Student: The target is a hybrid cluster protein-associated redox disulfide domain-containing protein from Oscillospiraceae, or possibly one domain of it.

Target sequence: MEQVTKDTITKDTIIADILDIAPDSAPLFFSIGMHCLGCAMASGETLGEACEVHGVDFEEFMEQLQQYIKQ

Starting minibinder, 93 residues: RNNDLNEEDVEEAVELVQTVIREAKKYIRDEVDKKKGKKKGKKGKDDDGDLKKKLKKDVKRPVKPILKILVVRRYGNPDLVDIALDRAGFDDW

Modelled complex:
């Protein structure tokens, strides 16, 4: 069994798994325009897919996300 | 028969919801403050009550399905979602 951590998050990581370990990161996803984040989570959307759809730089987003996960 | 709830799971789900609500409220406040800074040329009274309501709605709307998915994934009990939302004060938010 592997947990999602800073070192295991990639473009292929499912958004629902990220929010499972860092639910307080949800506002970060709101900030990039994901007003239907629940739909993305239900469909199994990956982090890379979300960044691409919303025109967000994956590396910048990952850096911000890492701050939520360190807790 | 069915619908017996694990109290430990309920407490944990309530804490999860409270955490997300708290962070969402902070996000809304920060966003309102940023937009107020842009509008500071107007002498205010009720300067952006409509903005706050709109932003809150746009944030609160996706939060509910997010919490539903997270609670079901963690605890496997969809009945827990409404209970946790109610006890954490999601409706009062």
């Amino acid at each position: 069994m592997e947990q999602v951590t800073k070192d295991t998050i990639t473009k292929d990581t499912i958004i629902a798994d990220i929010l499972d370990i860092a639910p307080d990161s949800a506002p970060l996803f709101f900030s990039i325009g994901m007003h239907c984040l629940g739909c993305a989570m239900a469909s199994g959307e990956t982090l890379g897919e979300a960044c691409e759809v919303h025109g967000v730089d994956f590396e910048e987003f990952m850096e911000q996300l890492q701050q939520y996960i360190k807790q | 028969r069915n619908n017996d709830l694990n109290e430990e799971d309920v407490e944990e789900a309530v804490e999860l919801v409270q955490t997300v609500i708290r962070e969402a409220k902070k996000y809304i406040r920060d966003e309102v403050d940023k937009k107020k800074g842009k509008k500071k040329g107007k002498k205010g009274k009720d300067d952006d009550g409509d903005l706050k309501k709109k932003l809150k709605k746009d944030v609160k709307r996706p939060v509910k399905p997010i919490l539903k998915i997270l609670v079901v994934r963690r605890y496997g009990n969809p009945d827990l979602v409404d209970i946790a939302l109610d006890r954490a004060g999601f409706d009062d938010w």

Where do they meet?

Tutor: Two binder helices lie against a mostly helical site, which includes the target's nonpolar Pro23, Pro27, Phe30, Leu37 and Met41 and its acidic Asp17, Asp20 and Asp24. All structures and binding changes here are computed predictions, not observations.

Student: The first candidate is I66T. Binder Ile66, in helix 2, rests against target Phe30, Leu37 and Met41. Is the variant predicted to bind better?

Tutor: No, comparably, so the starting design remains our baseline. Thr66 loses target Phe30 but hydrogen-bonds to the backbone of target Gly38, perhaps an even trade. Elsewhere, binder Glu23 gains target Pro27, binder Pro62 leaves Phe30, and binder Arg74 loses its salt bridge to target Asp20.

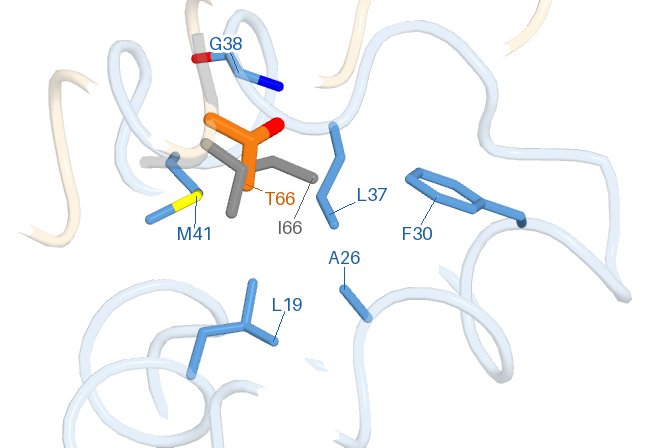
I66T, with the old side chain gray, the new one orange, and target residues including Phe30, Leu37, Gly38 and Met41 blue. Throughout, dashed lines are the polar contacts of just the one model drawn; the discussion ignores those that don't recur across predictions.

Student: Binder Ile69 touches target Gly38 and Met41, while binder Arg74 holds target Asp20 by a salt bridge and a hydrogen bond to its backbone. Is I69E/R74K a gain or a loss?

Tutor: A predicted loss, with no reliable placement on the target. Charge on a nonpolar patch could be responsible, as could lysine's shorter reach; the two substitutions can't be separated.

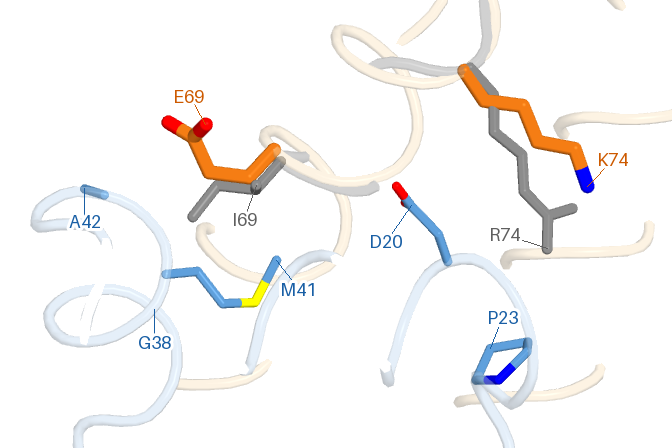
I69E/R74K near target Asp20, Gly38 and Met41.

Student: I66W replaces the isoleucine beside target Phe30, Leu37 and Met41. Does it match, exceed or fall short of the baseline?

Tutor: Its modelled binding falls short, and its pose is uncertain. Since the smaller threonine is tolerated, tryptophan may simply be too bulky.

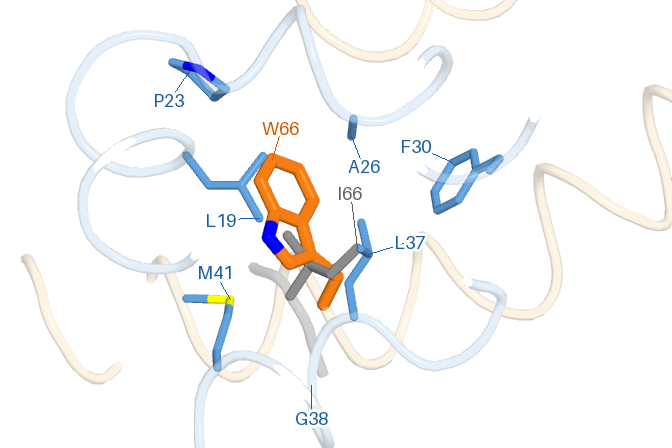
I66W among target Phe30, Leu37 and Met41.

Student: Binder Val20, in helix 1, touches target Pro23, and binder Pro62, in helix 2, touches target Phe30 and His35. Should I prioritize V20F/P62W?

Tutor: Yes, predicted binding rises, and both substitutions enter the baseline. Each new residue keeps its predecessor's partners, though binder Val59 loses target Phe30. Larger rings may bury more surface, but this pair doesn't show which one helps.

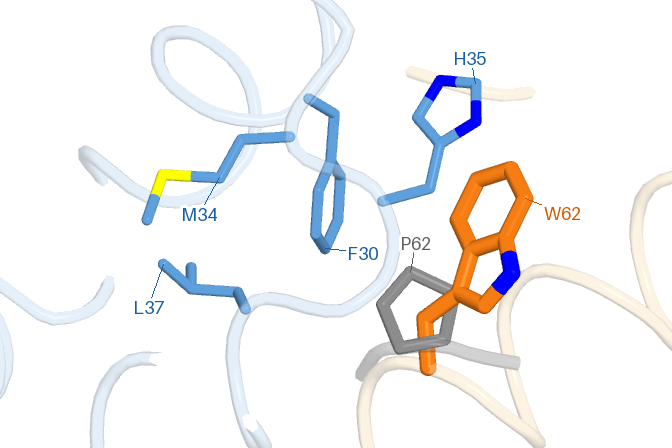
P62W beside target Phe30, Met34, His35 and Leu37.

Student: Binder Leu70, in helix 2, now nestles against target Leu19, Asp20 and Met41. Is L70A predicted to be the better binder?

Tutor: No, far worse, with no dependable pose. Alanine probably leaves a hollow where leucine fills the interface.

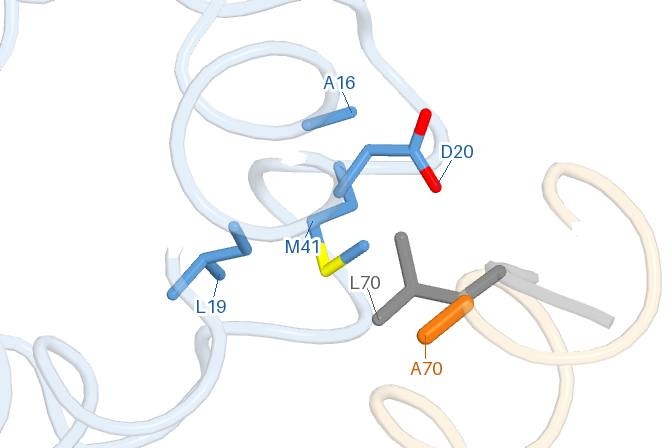
L70A facing target Leu19, Asp20 and Met41.

Student: A turn along, binder Arg73 lies against target Ala16 and forms a salt bridge with target Asp17. Would you call R73H a gain or a loss?

Tutor: A large predicted loss, leaving the binding geometry unresolved. Histidine is shorter and mostly neutral, so it probably can't replace that ion pair.

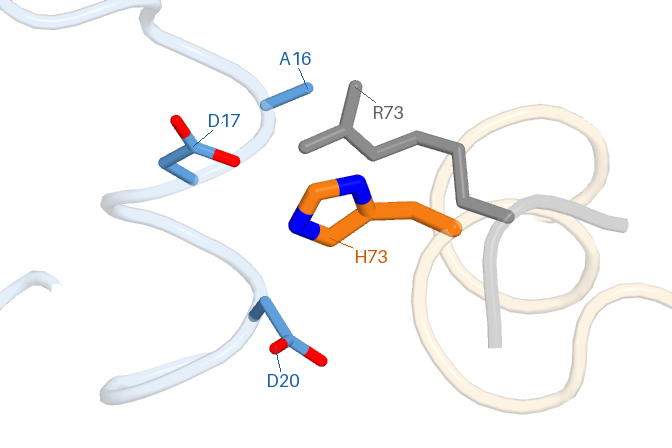
R73H near target Ala16, Asp17 and Asp20.

Student: R74E changes the arginine holding target Asp20 by side chain and backbone. How does it compare with the baseline?

Tutor: Its computed binding falls far short, and no convincing complex emerges. Glutamate can't donate that hydrogen bond and likely repels the aspartate.

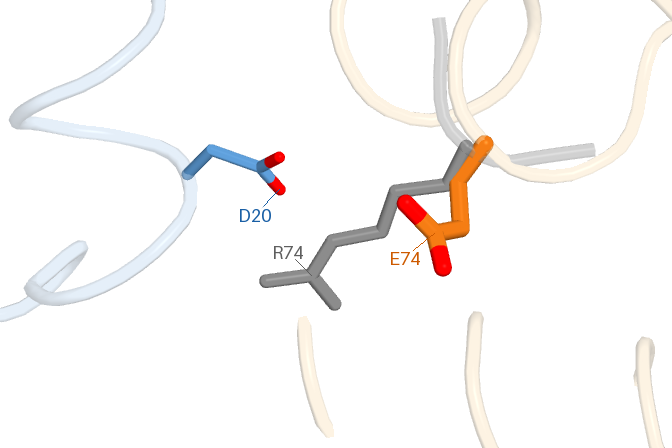
R74E laid onto the baseline's pose, beside target Asp20.

Student: Binder Tyr27, in helix 1, lies on target Pro27 and Phe30, and binder Arg74 pairs with target Asp20. Does Y27R/R74N deserve priority?

Tutor: No, expected binding drops sharply, and the placement is unreliable. Losing the aromatic ring, the arginine, or both could explain it.

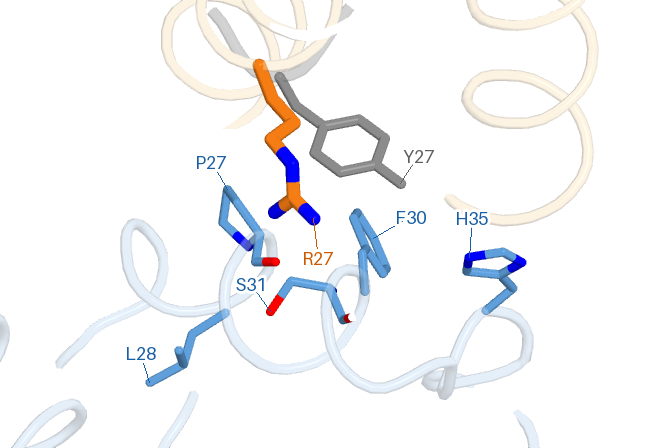
Y27R laid onto the baseline's pose, near target Pro27, Phe30 and Ser31.

Student: Y27F removes only the hydroxyl from that ring on target Pro27 and Phe30. Is it predicted to bind better?

Tutor: No, about the same, so the baseline keeps tyrosine. Phe27 retains both contacts and adds target Ser31, suggesting the hydroxyl contributes little.

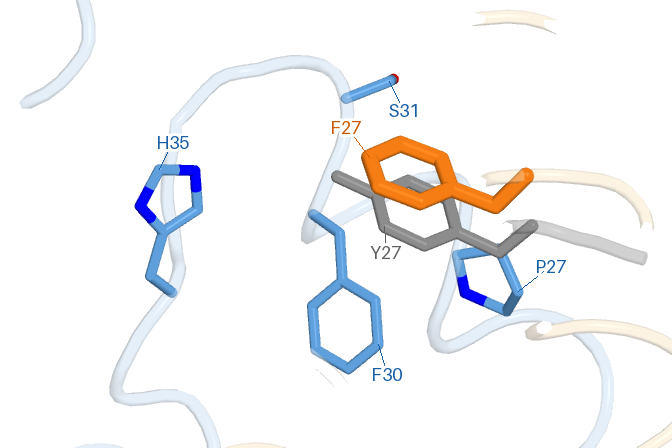
Y27F against target Pro27, Phe30 and Ser31.

Student: Binder Glu23, in helix 1, touches target Asp24, which is also negative. Is E23W a gain or a loss?

Tutor: A loss in the prediction, with no trustworthy pose. The like charge is gone, but tryptophan's bulk may cost more than that saves.

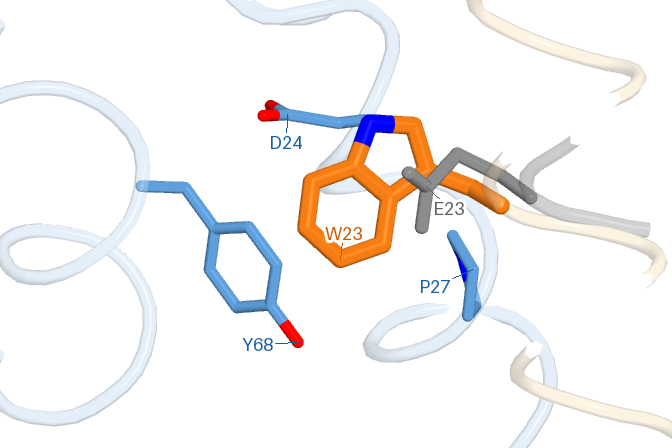
E23W near target Asp24, Pro27 and Tyr68.

Student: L70I swaps the leucine against target Leu19, Asp20 and Met41 for its isomer. Does it retain the baseline's binding?

Tutor: It is predicted to fall short, though less severely than alanine, and its contacts are uncertain. Isoleucine branches closer to the backbone, so shape seems to matter as well as size.

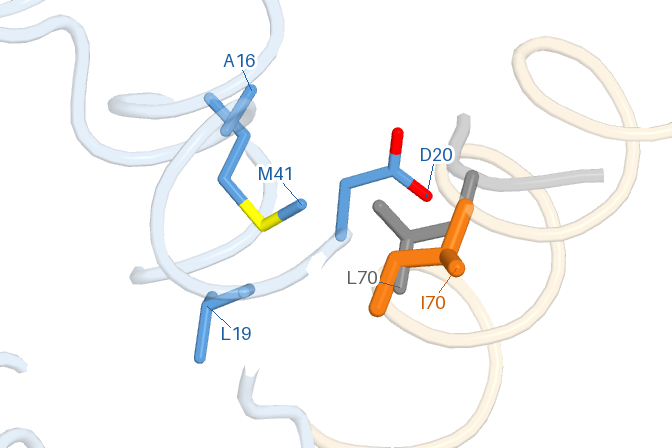
L70I facing target Leu19, Asp20 and Met41.

Student: Y27F/R73Q changes both the ring on target Pro27 and Phe30 and the arginine at target Ala16 and Asp17. Should I prioritize it?

Tutor: No, modelled binding falls steeply, without a settled pose. Because Y27F alone is neutral, R73Q is the likely cause: uncharged glutamine can't form the salt bridge.

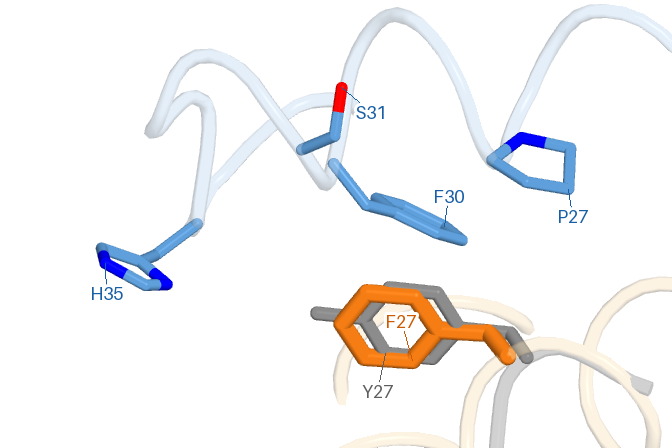
Y27F, from Y27F/R73Q, beside target Pro27, Phe30 and Ser31.

Student: R74M puts a long, flexible side chain in place of the arginine at target Asp20. Is it predicted to be better?

Tutor: No, much worse, and it can't be placed with confidence. Length without arginine's charged, hydrogen-bonding tip appears insufficient.

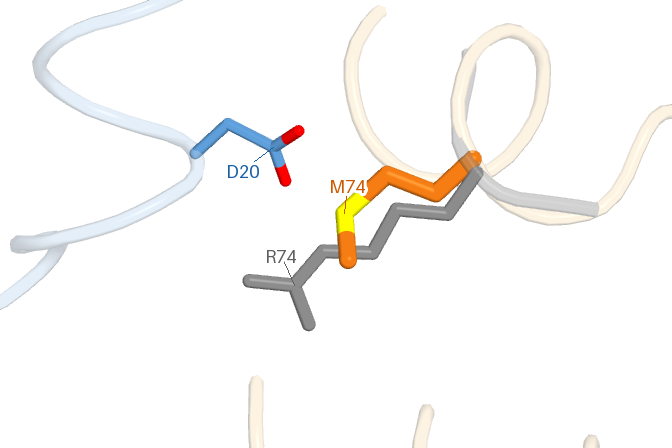
R74M laid onto the baseline's pose, near target Asp20.

Student: And R74Y, at that same contact with target Asp20: gain or loss?

Tutor: A large computed loss, again with no clear arrangement. Tyrosine can donate a hydrogen bond, but its rigid, neutral ring is presumably a poor stand-in for arginine.

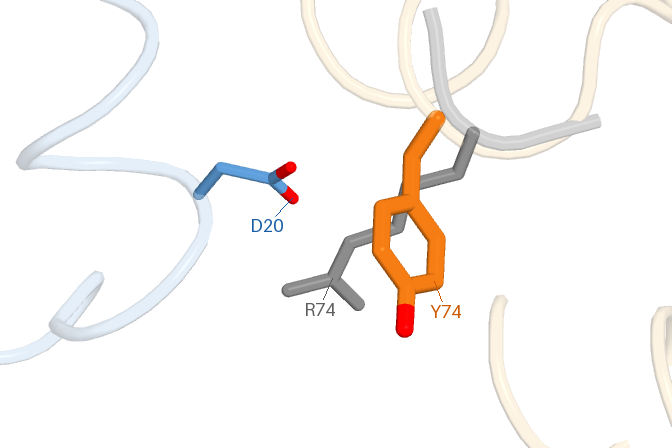
R74Y laid onto the baseline's pose, next to target Asp20.

Student: E23A shortens the glutamate beside target Asp24. Does it match, exceed or fall short of the baseline?

Tutor: It exceeds it in predicted binding, making V20F/E23A/P62W the baseline. Ala23 fits against target Asp24 and Pro27. It probably relieves the charge repulsion without the crowding that tryptophan may cause.

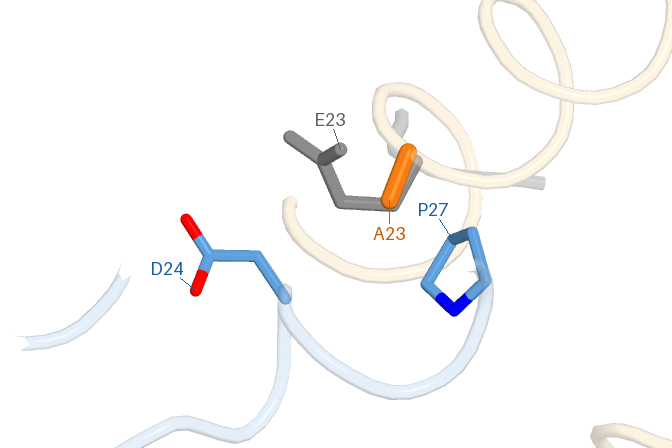
E23A beside target Asp24 and Pro27.

Student: Binder Leu16, in helix 1, leans on target Pro23. Is L16Q worth prioritizing?

Tutor: No, expected binding falls. Gln16 only grazes that proline, and its polar amide is likely a poorer cover for the nonpolar ring.

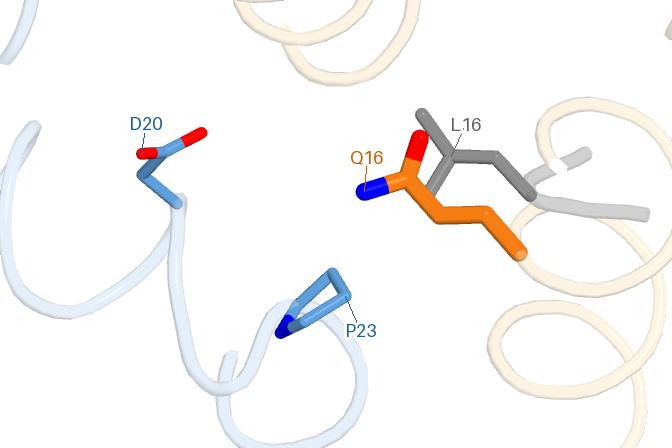
L16Q near target Asp20 and Pro23.

Student: Binder Pro65, in helix 2, hardly reaches target Gly38. Is P65H predicted to bind better?

Tutor: No, comparably, so proline stays. His65 lies against target Gly38 and Cys39, but the added contact brings no evident benefit.

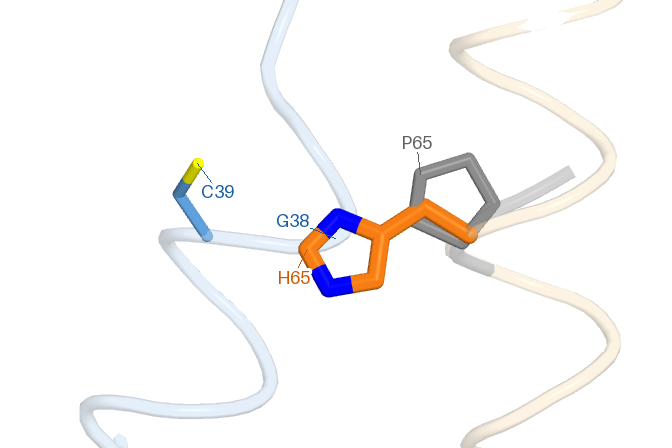
P65H beside target Gly38 and Cys39.

Student: Binder Phe20 now touches target Pro23 and Ala26. Is F20V, which restores the original residue, a gain or a loss?

Tutor: A large predicted gain, making E23A/P62W the baseline. Val20 touches only target Pro23, and binder Arg74 loses its salt bridge to target Asp20, so these contacts don't explain the gain. Perhaps valine lets the helices settle better. It also suggests that P62W drives the gain of V20F/P62W, although position 23 differs between the two comparisons.

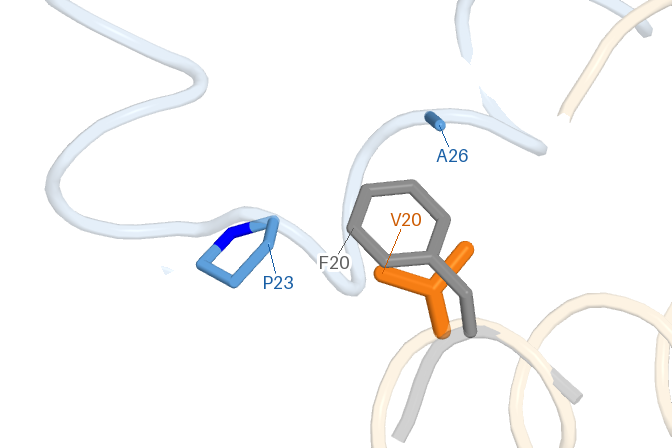
F20V facing target Pro23 and Ala26.

Student: Binder Tyr27 now rests on target Pro27, Phe30 and Ser31. How does Y27W compare with the baseline?

Tutor: Its predicted binding falls far short. Trp27 still meets target Pro27 and Phe30 and even hydrogen-bonds to Ser31, so the contacts offer no explanation. The larger ring may strain the fit.

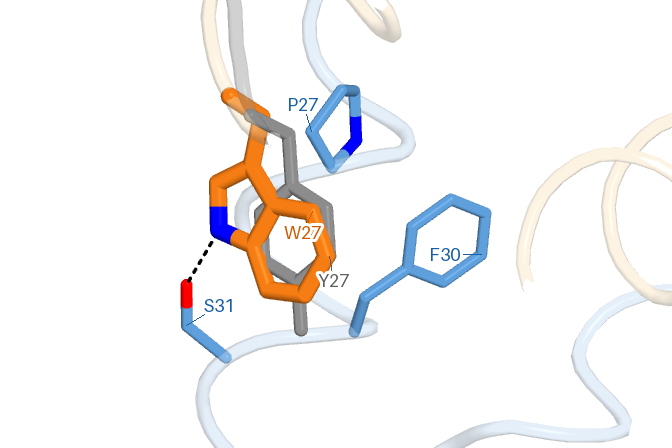
Y27W against target Pro27, Phe30 and Ser31.

Student: Which design is best overall?

Tutor: The starting design with E23A/P62W, which has a confidently modelled interface and is predicted to bind far better than the original.

Final sequence: RNNDLNEEDVEEAVELVQTVIRAAKKYIRDEVDKKKGKKKGKKGKDDDGDLKKKLKKDVKRWVKPILKILVVRRYGNPDLVDIALDRAGFDDW

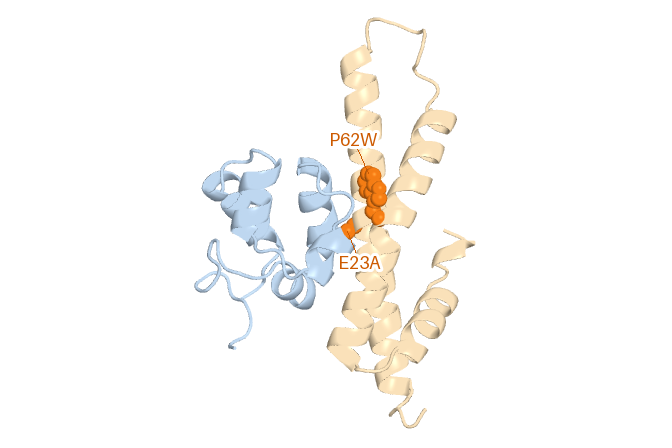
The final complex, with the target pale blue, the binder pale orange, and the E23A and P62W side chains as orange spheres.

Student: What does this target want from a binder?

Tutor: The predictions favor a closely fitted nonpolar face with two arginines at its edge. On binder helix 2, Trp62, Val63 and Ile66 gather around target Phe30, while binder Ile69 and Leu70 cover target Met41. Position 70 prefers leucine's particular shape. Binder Arg73 forms salt bridges with target Asp17 and Asp20 in the final model, and binder Arg74 hydrogen-bonds to the latter's backbone. Every candidate replacing either arginine fares worse, even though Arg74's salt bridge seems dispensable.

On binder helix 1, the predictions favor nonpolar Leu16 and compact Val20 over target Pro23, a small, neutral residue at 23 beside target Asp24, and tyrosine or phenylalanine at 27. They argue against acidic side chains facing the target's aspartates, glutamine at binder position 16, phenylalanine at 20, and tryptophan at 23, 27 or 66.